# Reading a nanobody interface, one swap at a time

A tryptophan, the very last residue of its chain, is the largest side chain in the part of the target we will examine. That target is an HTH ArsR-type domain-containing protein from Actinomycetes, possibly one domain of it, and the binder is a nanobody. All structures and outcomes here are computed predictions, and real binding may differ.

Target sequence: MLRTPTDETRLRILAWLKEPPAAADGVTADAVAERFSLPRPVAVTHLRLLEATGMLRTSRSAGRVRYHRDDVRIAEVARMFEKGW

Starting nanobody: EVQLQESGGGLVQAGGSLRLSCAASGSISSDPIMGWYRQAPGKQREVVAVINDGGSASYVDSVKGRFTISRDNAKNTVYLQMNSLKPEDTAVYYCNVPNLVIRGLGEWGKGTLVTVSS

Predicted complex (target, then binder):
């Protein structure tokens, strides 16, 4: 399990997800790959790591998986790590 | 390191309102999420509401529709407007700034006590 949000690309993805329309609609892996000039498998890996660490949640829209920033979950996970992890 | 000072707590009757303030100073990370937490006696601190630097607010279910988090665009103060208060909202309220780089929190301040009487 990777628990390092220190990766600069993942931080840039998180920052992008605060901007409309991404903030409202979420983003697909293809959109991330295009936005950050990444091979698609690399974009998927970043997104899966962000989801696994509680920083993104997913939804399905029009048959596509979209990733959304989850600030409540980020704040909860930060509290859990503060307490001993 | 960030320094946090909470204020605005007090004693209020059920159904009443209070407005909390959190002044933050010191070193704040580049993607700050400012959050209100609370701790009732004998319980762990829990998230209440968060707001990011883009102004997007999110809430836990128990306070949706009753609490509103907001921030001053000058970046150093966040507020929690608490309406329709219930005895269950009685707690010490704290603010904090999750750090996405290290995945942790700053040091807690003293908090501000909110007591809701029936």
């Amino acid at each position: 399990m990777l628990r390092t949000p220190t990766d600069e690309t993942r931080l840039r993805i998180l920052a992008w997800l605060k901007e409309p329309p991404a903030a409202a609609d979420g983003v697909t892996a293809d959109a991330v790959a295009e936005r950050f000039s990444l091979p698609r498998p690399v974009a998927v890996t970043h997104l899966r790591l962000l989801e696994a660490t509680g920083m993104l949640r997913t939804s399905r829209s029009a048959g596509r998986v979209r990733y959304h920033r989850d600030d409540v979950r980020i704040a909860e996970v930060a509290r859990m790590f503060e307490k001993g992890w | 390191e960030v320094q946090l000072q909470e204020s605005g707590g007090g004693l209020v009757q059920a159904g009443g309102s209070l407005r909390l303030s959190c002044a933050a100073s010191g070193s704040i990370s580049s993607d700050p999420i400012m959050g209100w937490y609370r701790q009732a006696p004998g319980k762990q601190r829990e998230v209440v509401a968060v707001i990011n630097d883009g102004g997007s607010a999110s809430y836990v279910d128990s306070v949706k529709g009753r609490f509103t988090i907001s921030r001053d665009n000058a970046k150093n103060t966040v507020y929690l407007q608490m309406n329709s208060l219930k005895p269950e909202d009685t707690a010490v309220y704290y603010c904090n700034v999750p750090n996405l780089v290290i995945r942790g929190l700053g040091e807690w301040g003293k908090g501000t006590l909110v007591t809701v009487s029936s």

Numbering runs sequentially along each chain, with no antibody scheme. At the start, the nanobody's CDR1 and CDR2 loops meet target Lys18 and the stretch from Arg69 to Ile74, while its framework and CDR3 lie along the helix carrying Ala75, Ala78 and Arg79. Each step applies swaps to the running best, initially this design.

## 1. I33E

Is it true that I33E would leave binding unaffected? No, predicted binding drops steeply. In CDR1, Ile33 rests against target Asp71 and Ile74; with glutamate, no reliable pose emerges. A negative charge probably suits neither the acidic neighbour nor the greasy one. We keep isoleucine.

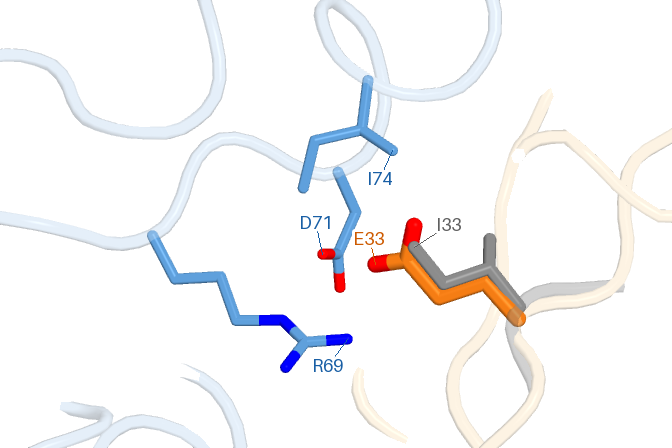
I33E overlaid on the earlier pose, with the old side chain gray, the new one orange, and target Arg69, Asp71 and Ile74 blue. These views use one predicted model apiece and draw its polar contacts as dashes; the text goes by what most predictions agree on, which may be fewer bonds.

## 2. R103N and G104L

With R103N and G104L in CDR3, would the nanobody lose grip? Yes, its modelled grip loosens greatly. Arg103 hydrogen-bonds to the backbone of target Thr53 and lies against Met55, while Gly104 only grazes Ala78. The variant has no dependable placement. Lost reach or lost flexibility could be responsible, and neither swap stays.

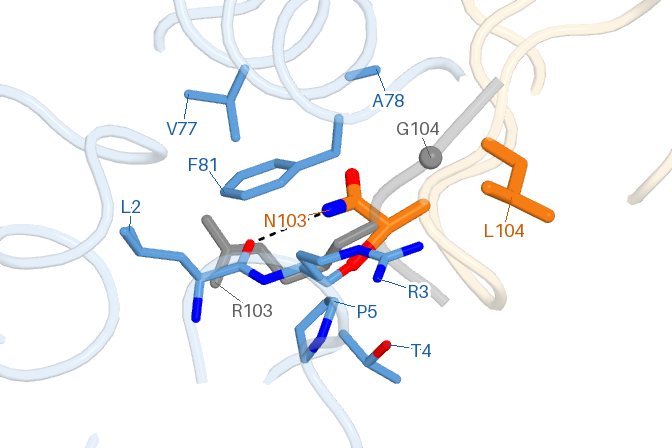
R103N and G104L with target residues including Arg3, Thr4, Ala78 and Phe81.

## 3. V50R and D53S

Is the V50R, D53S variant a poorer binder than the running best? Yes, far poorer in the prediction. In CDR2, Val50 sits against target Asp71 and Val72, and Asp53 forms a salt bridge with Lys18. Arginine may crowd the first spot, and serine cannot supply the charge at the second. With no trustworthy pose to separate these effects, we drop both.

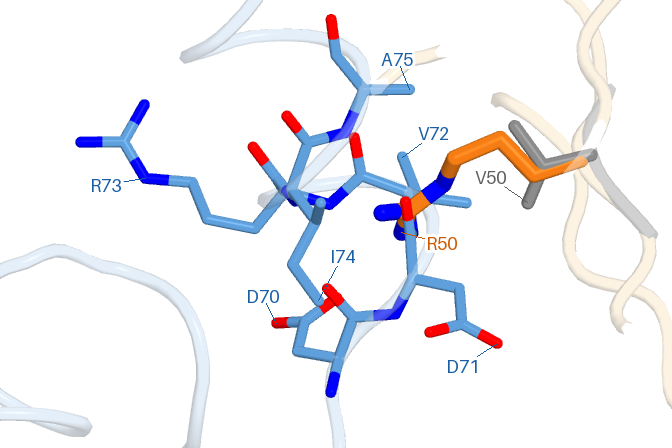
V50R overlaid on the earlier pose, near target Asp71, Val72 and Ala75.

## 4. V50I

Would V50I compromise the nanobody's hold? Yes, the predicted hold weakens severely. Isoleucine adds just one carbon to the valine touching target Asp71 and Val72, yet the complex can no longer be placed reliably. We can infer that this spot has little spare room. Valine stays.

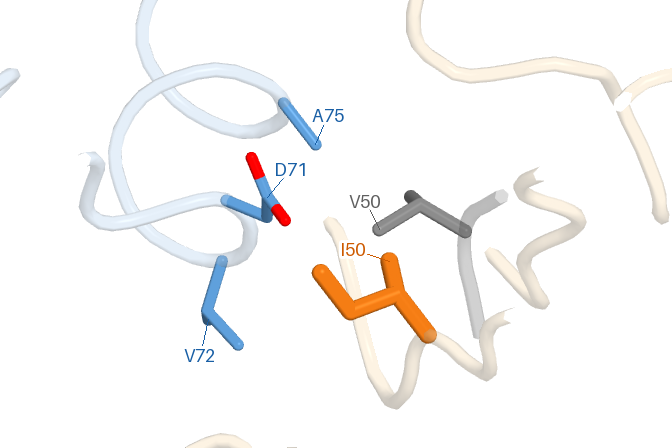
V50I beside target Asp71, Val72 and Ala75.

## 5. L100D and R103K

Would L100D with R103K leave binding as it is? No, computed binding falls sharply, and the pose becomes uncertain. Leu100 in CDR3 covers target Ile74, a hydrophobic surface that is probably a poor home for aspartate. Lysine keeps the charge of Arg103 but might not reproduce its bond to the target's Thr53 backbone. Either could matter, and we discard the pair.

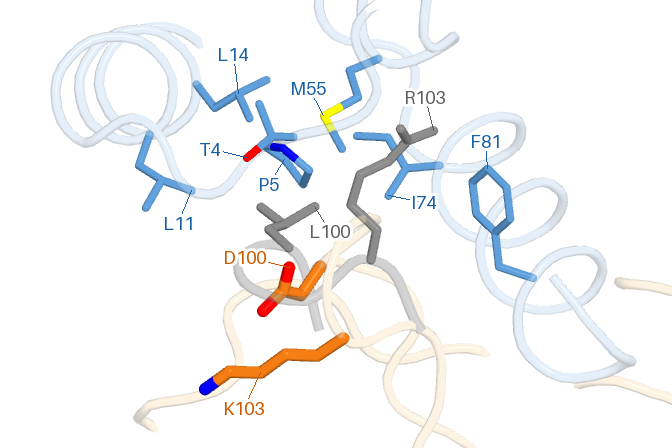
R103K and L100D overlaid on the earlier pose, near target Leu11, Leu14, Met55 and Ile74.

## 6. Y59R and P98I

Do Y59R and P98I cost the nanobody grip? No, its predicted grip tightens. Position 59 in CDR2 only brushes target Val72, before and after. In CDR3, Pro98 touches target Ala75 and Ala78; Ile98 keeps these and adds Ile74 and the terminal tryptophan, Trp85. The nanobody's Arg103 also stops resting on Thr53, settling against Trp85 and hydrogen-bonding to its backbone.

A fuller hydrophobic contact is a plausible explanation, although neither swap is tested alone. Both enter the running best.

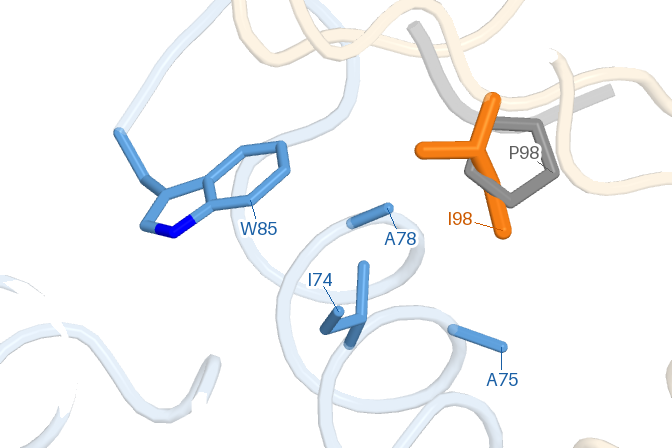
P98I among target Ile74, Ala75, Ala78 and Trp85.

## 7. L105Q

Does L105Q make a poorer binder than the running best? Yes, it is predicted to be poorer. Leu105 in CDR3 lies against target Ala78 and Glu82, with a backbone hydrogen bond to the latter. Glutamine bonds to the backbone of both but gives up the packing, and nanobody Leu100 and Val101 lose their bonds to target Thr6. The new polar contacts apparently do not repay these losses, so leucine stays.

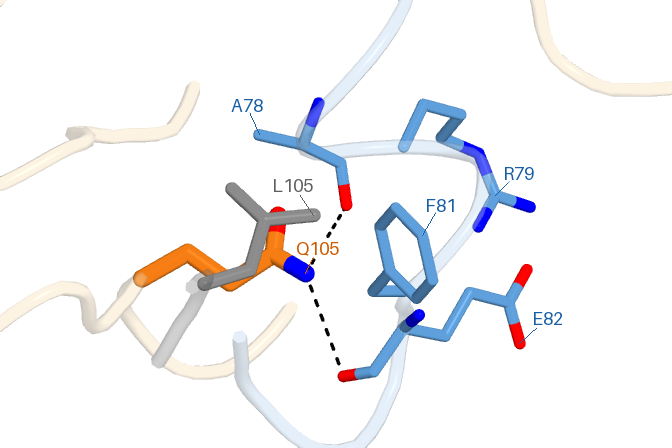
L105Q beside target Ala78, Arg79, Phe81 and Glu82.

## 8. L100I

Is L100I likely to compromise the hold? No, the predicted hold is about the same. Leu100 touches target Ile74 and bonds through its backbone to Thr6; isoleucine contacts Leu14 instead. Nanobody Val101 also loses its bonds to Thr6, and Arg103 its backbone pairing with Trp85. Perhaps one hydrophobic contact substitutes for another, though the contacts do not explain why the lost bonds cost so little. We retain leucine.

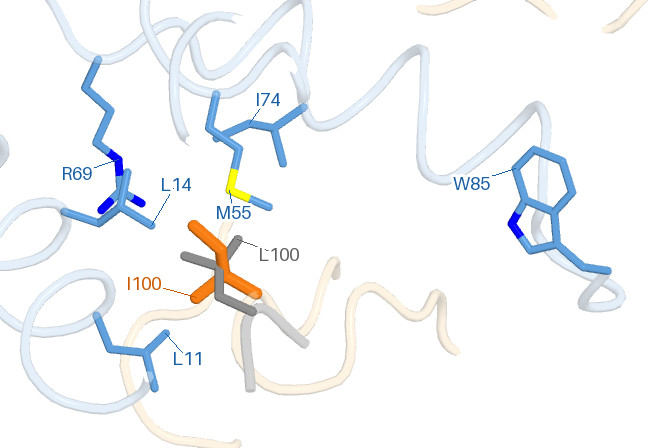
L100I near target Leu11, Leu14, Met55 and Ile74.

## 9. I98D

Would binding be unaffected by I98D? No, it is expected to drop drastically. Ile98 nestles among target Ile74, Ala75, Ala78 and Trp85, whereas the aspartate variant finds no convincing pose. A carboxylate here would probably shed water without gaining a partner. Isoleucine remains.

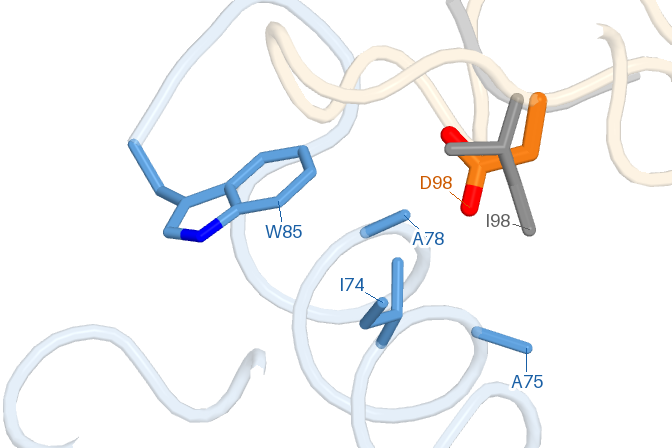
I98D overlaid on the earlier pose, among target Ile74, Ala75, Ala78 and Trp85.

## 10. N52Y

Would the N52Y variant lose grip? Yes, the modelled grip is much looser. Asn52 in CDR2 leans on target Lys18 and hydrogen-bonds to Asp71. Tyrosine touches both, but the hydrogen bond disappears. A bulky ring seems a poor replacement for an amide between these charged residues, and we keep asparagine.

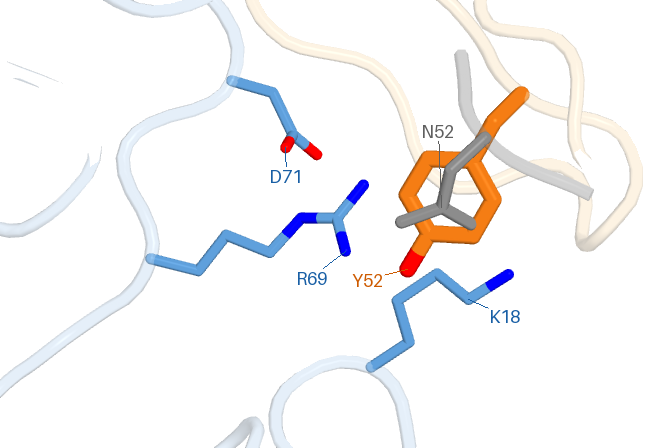
N52Y beside target Lys18, Arg69 and Asp71.

## 11. R59H and L100R

Is the R59H, L100R variant a poorer binder than the running best? Yes, much poorer by prediction, with no credible pose. Arg59 has only a glancing contact with target Val72, while Leu100 covers Ile74. A charge on that hydrophobic surface is the likelier culprit, but the pairing prevents a firm answer. Neither swap is kept.

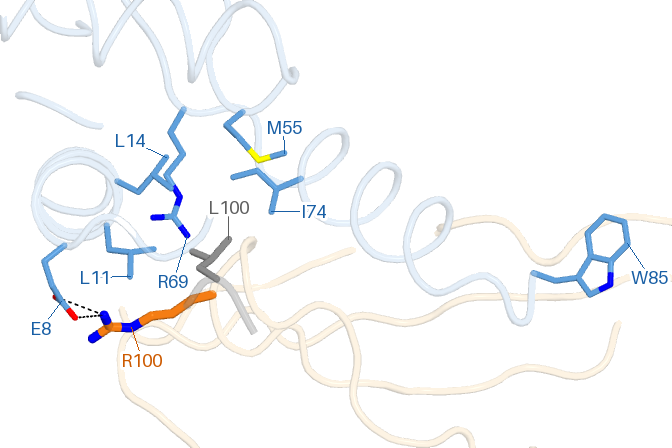
L100R near target Leu11, Leu14, Arg69 and Ile74.

## 12. I33V

Would I33V weaken the hold? Probably not; the computed hold hardly changes. The shorter valine still meets target Asp71 but no longer reaches Ile74. That contact appears dispensable when the side chain stays small and nonpolar. With nothing gained, Ile33 stays.

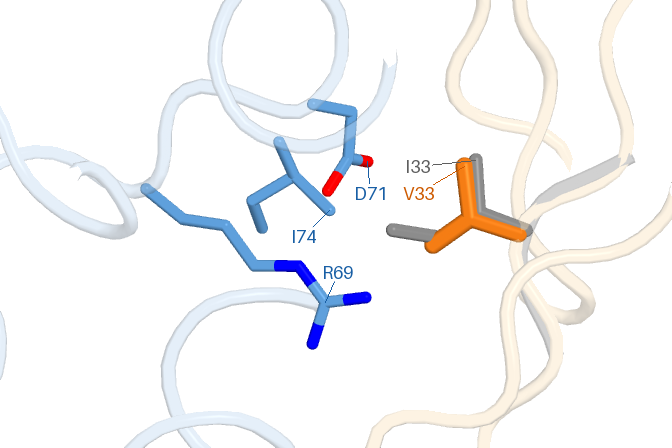
I33V near target Arg69, Asp71 and Ile74.

## 13. N52Q

Is it true that N52Q would leave binding unaffected? Yes, essentially so in the prediction. Like asparagine, glutamine rests on target Lys18 and hydrogen-bonds to Asp71, although nanobody Arg103 loses its contacts with Trp85. Set beside the tyrosine result, this suggests that the amide matters more than its exact reach. The running best is unchanged.

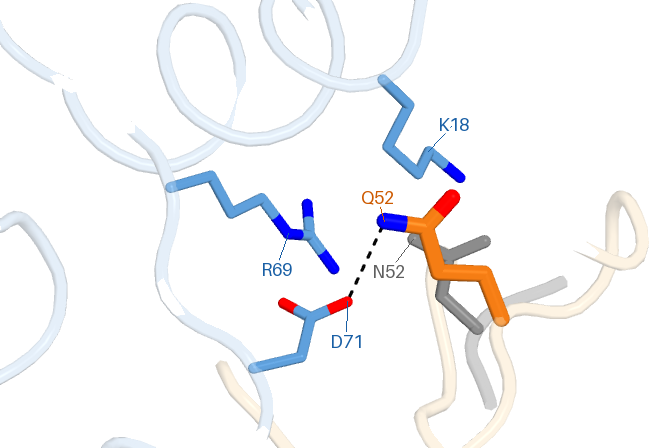
N52Q beside target Lys18, Arg69 and Asp71.

## 14. R103F

Does R103F loosen the grip? No, the predicted grip stays about level. Arg103 lies against target Met55 and Trp85 and bonds to the Trp85 backbone. Phenylalanine keeps Met55 and trades Trp85 for Val77, Ala78 and Phe81. Elsewhere, nanobody Val101 leaves target Leu11, Leu105 loses its backbone bond to Glu82, and Glu107 its salt bridge with Lys83.

New hydrophobic packing may offset these losses, so a positive charge seems unnecessary here. We nevertheless continue with arginine.

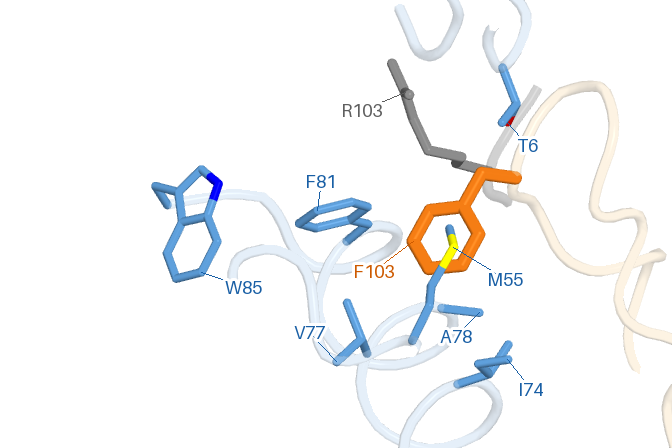
R103F among target Met55, Val77, Ala78, Phe81 and Trp85.

## 15. I33F and I98R

Do I33F and I98R together give a poorer binder? Yes, the prediction is far poorer and the pose unresolved. Phenylalanine may be too large where Ile33 meets target Asp71 and Ile74, and arginine brings charge to the nonpolar patch that Ile98 occupies by Ala75 and Ala78. We cannot divide the blame, and both isoleucines remain.

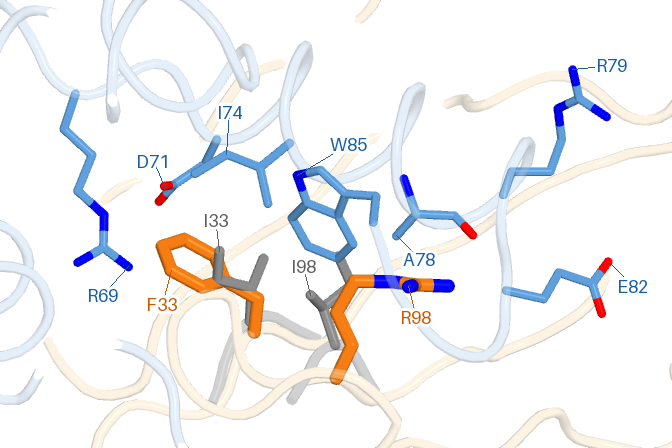
I33F and I98R overlaid on the earlier pose, near target Asp71, Ile74, Ala78 and Trp85.

## 16. G104D

Would G104D compromise the hold? Unlikely; the hold is predicted to tighten. Gly104 merely skims the target's tail, from Glu82 to Trp85. Aspartate rests against Lys83 and hydrogen-bonds to the backbone of Gly84. It plausibly helps secure the tail, and the nearby positive charge may suit it, although no salt bridge between them is seen. This swap joins the running best.

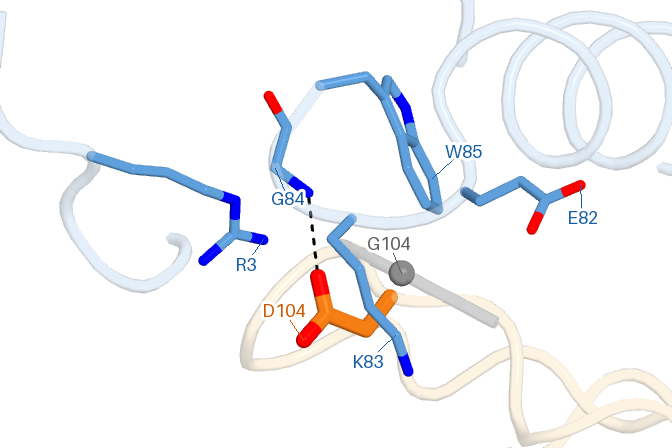
G104D beside target Glu82, Lys83, Gly84 and Trp85.

## 17. R103V and D104W

Would R103V with D104W leave binding untouched? No, modelled binding declines steeply. Arg103 now lies against target Arg3, despite their like charges, as well as Met55 and Trp85, and bonds to the backbones of Thr4 and Gly84. Valine keeps only Met55. Tryptophan abandons the contacts of Asp104 with Lys83 and Gly84 for target Leu2.

Nanobody Ile98 also loses Trp85, and Leu105 its backbone bonds to Glu82 and Lys83. The pair seems to release the target's tail, and we keep neither.

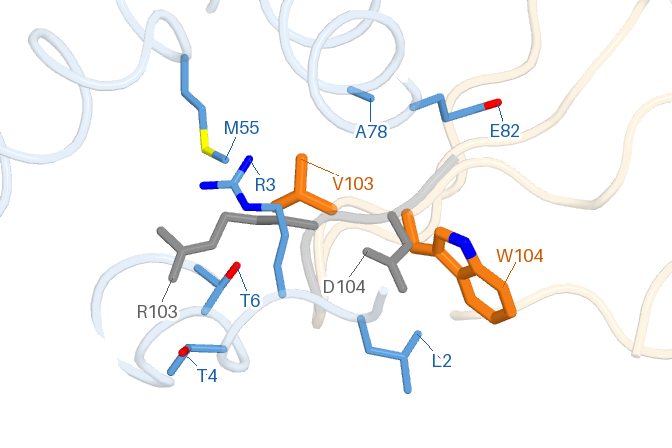
R103V and D104W near target Leu2, Arg3, Thr4 and Met55.

## 18. D31Q

Would the nanobody lose grip with D31Q? Yes, a great deal of its predicted grip. Asp31 in CDR1 forms salt bridges with target Lys18 and Arg69. Neutral glutamine instead bonds to the Leu11 backbone and touches Ala15, while framework Trp108 stops packing against target Glu82. Charge pairing appears to be what this position contributes, so aspartate stays.

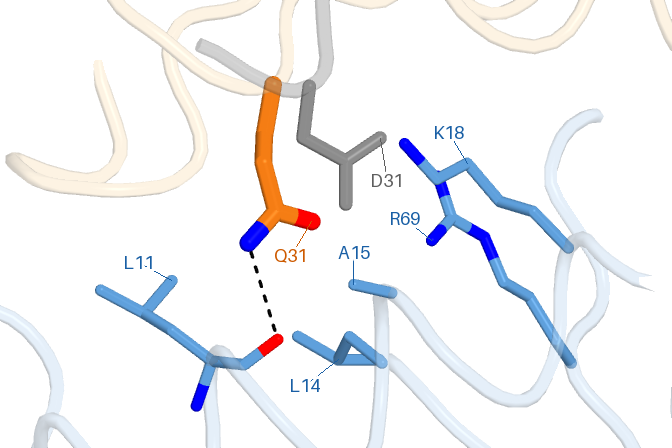
D31Q near target Leu11, Ala15, Lys18 and Arg69.

## 19. R59T and L105W

Is the R59T, L105W variant a poorer binder than the running best? Yes, its predicted binding is weaker. Threonine, like arginine, scarcely meets target Val72. Tryptophan keeps leucine's packing on Ala78 and Arg79 and bonds to the Ala78 backbone, but loses Glu82 and Lys83.

Nanobody Gln44 gains a bond to target Arg79, and Asp104 shifts from Lys83 onto Gly84. However, Arg103 loses its backbone bond to Gly84, and Glu107 its salt bridge with Lys83. A disturbed tail may explain the result, though neither swap is isolated. Both are set aside.

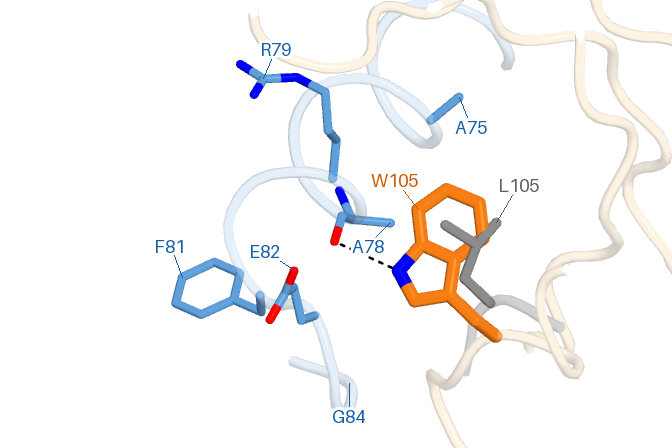
L105W beside target Ala78, Arg79, Glu82 and Gly84.

## What the target wants

The overall best comes from step 16 and carries Y59R, P98I and G104D. It is predicted to bind far better than the start, with a confidently modelled interface.

Final nanobody: EVQLQESGGGLVQAGGSLRLSCAASGSISSDPIMGWYRQAPGKQREVVAVINDGGSASRVDSVKGRFTISRDNAKNTVYLQMNSLKPEDTAVYYCNVINLVIRDLGEWGKGTLVTVSS

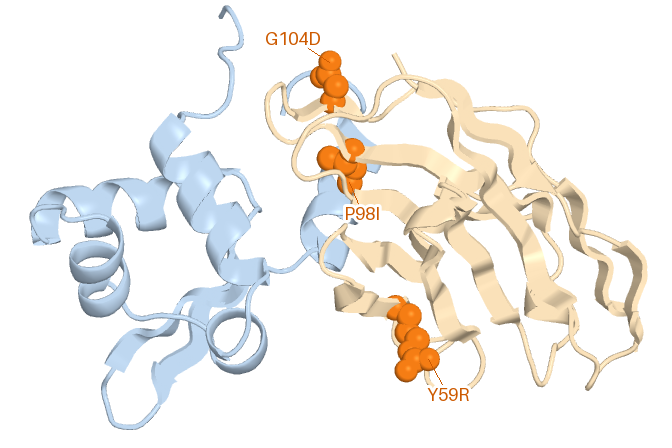
The final complex, with the target pale blue, the nanobody pale orange, and side chains that differ from the start as orange spheres.

Around target Lys18, Arg69 and Asp71, the predictions favor an acidic side chain at nanobody position 31 and an amide at 52. Asp53 also pairs with Lys18, though it is never changed alone. Along the target's helix, they favor isoleucine or valine at 33, valine at 50, isoleucine at 98, and leucine or isoleucine at 100. Framework Tyr37, Arg45, Val47 and Trp108 add contacts whose importance is untested.

Toward the target's tail, they favor aspartate at 104 and leucine at 105, with either arginine or phenylalanine at 103. The predictions argue against charge at the nonpolar positions, extra bulk at 50, an aromatic ring at 52, and neutralizing position 31.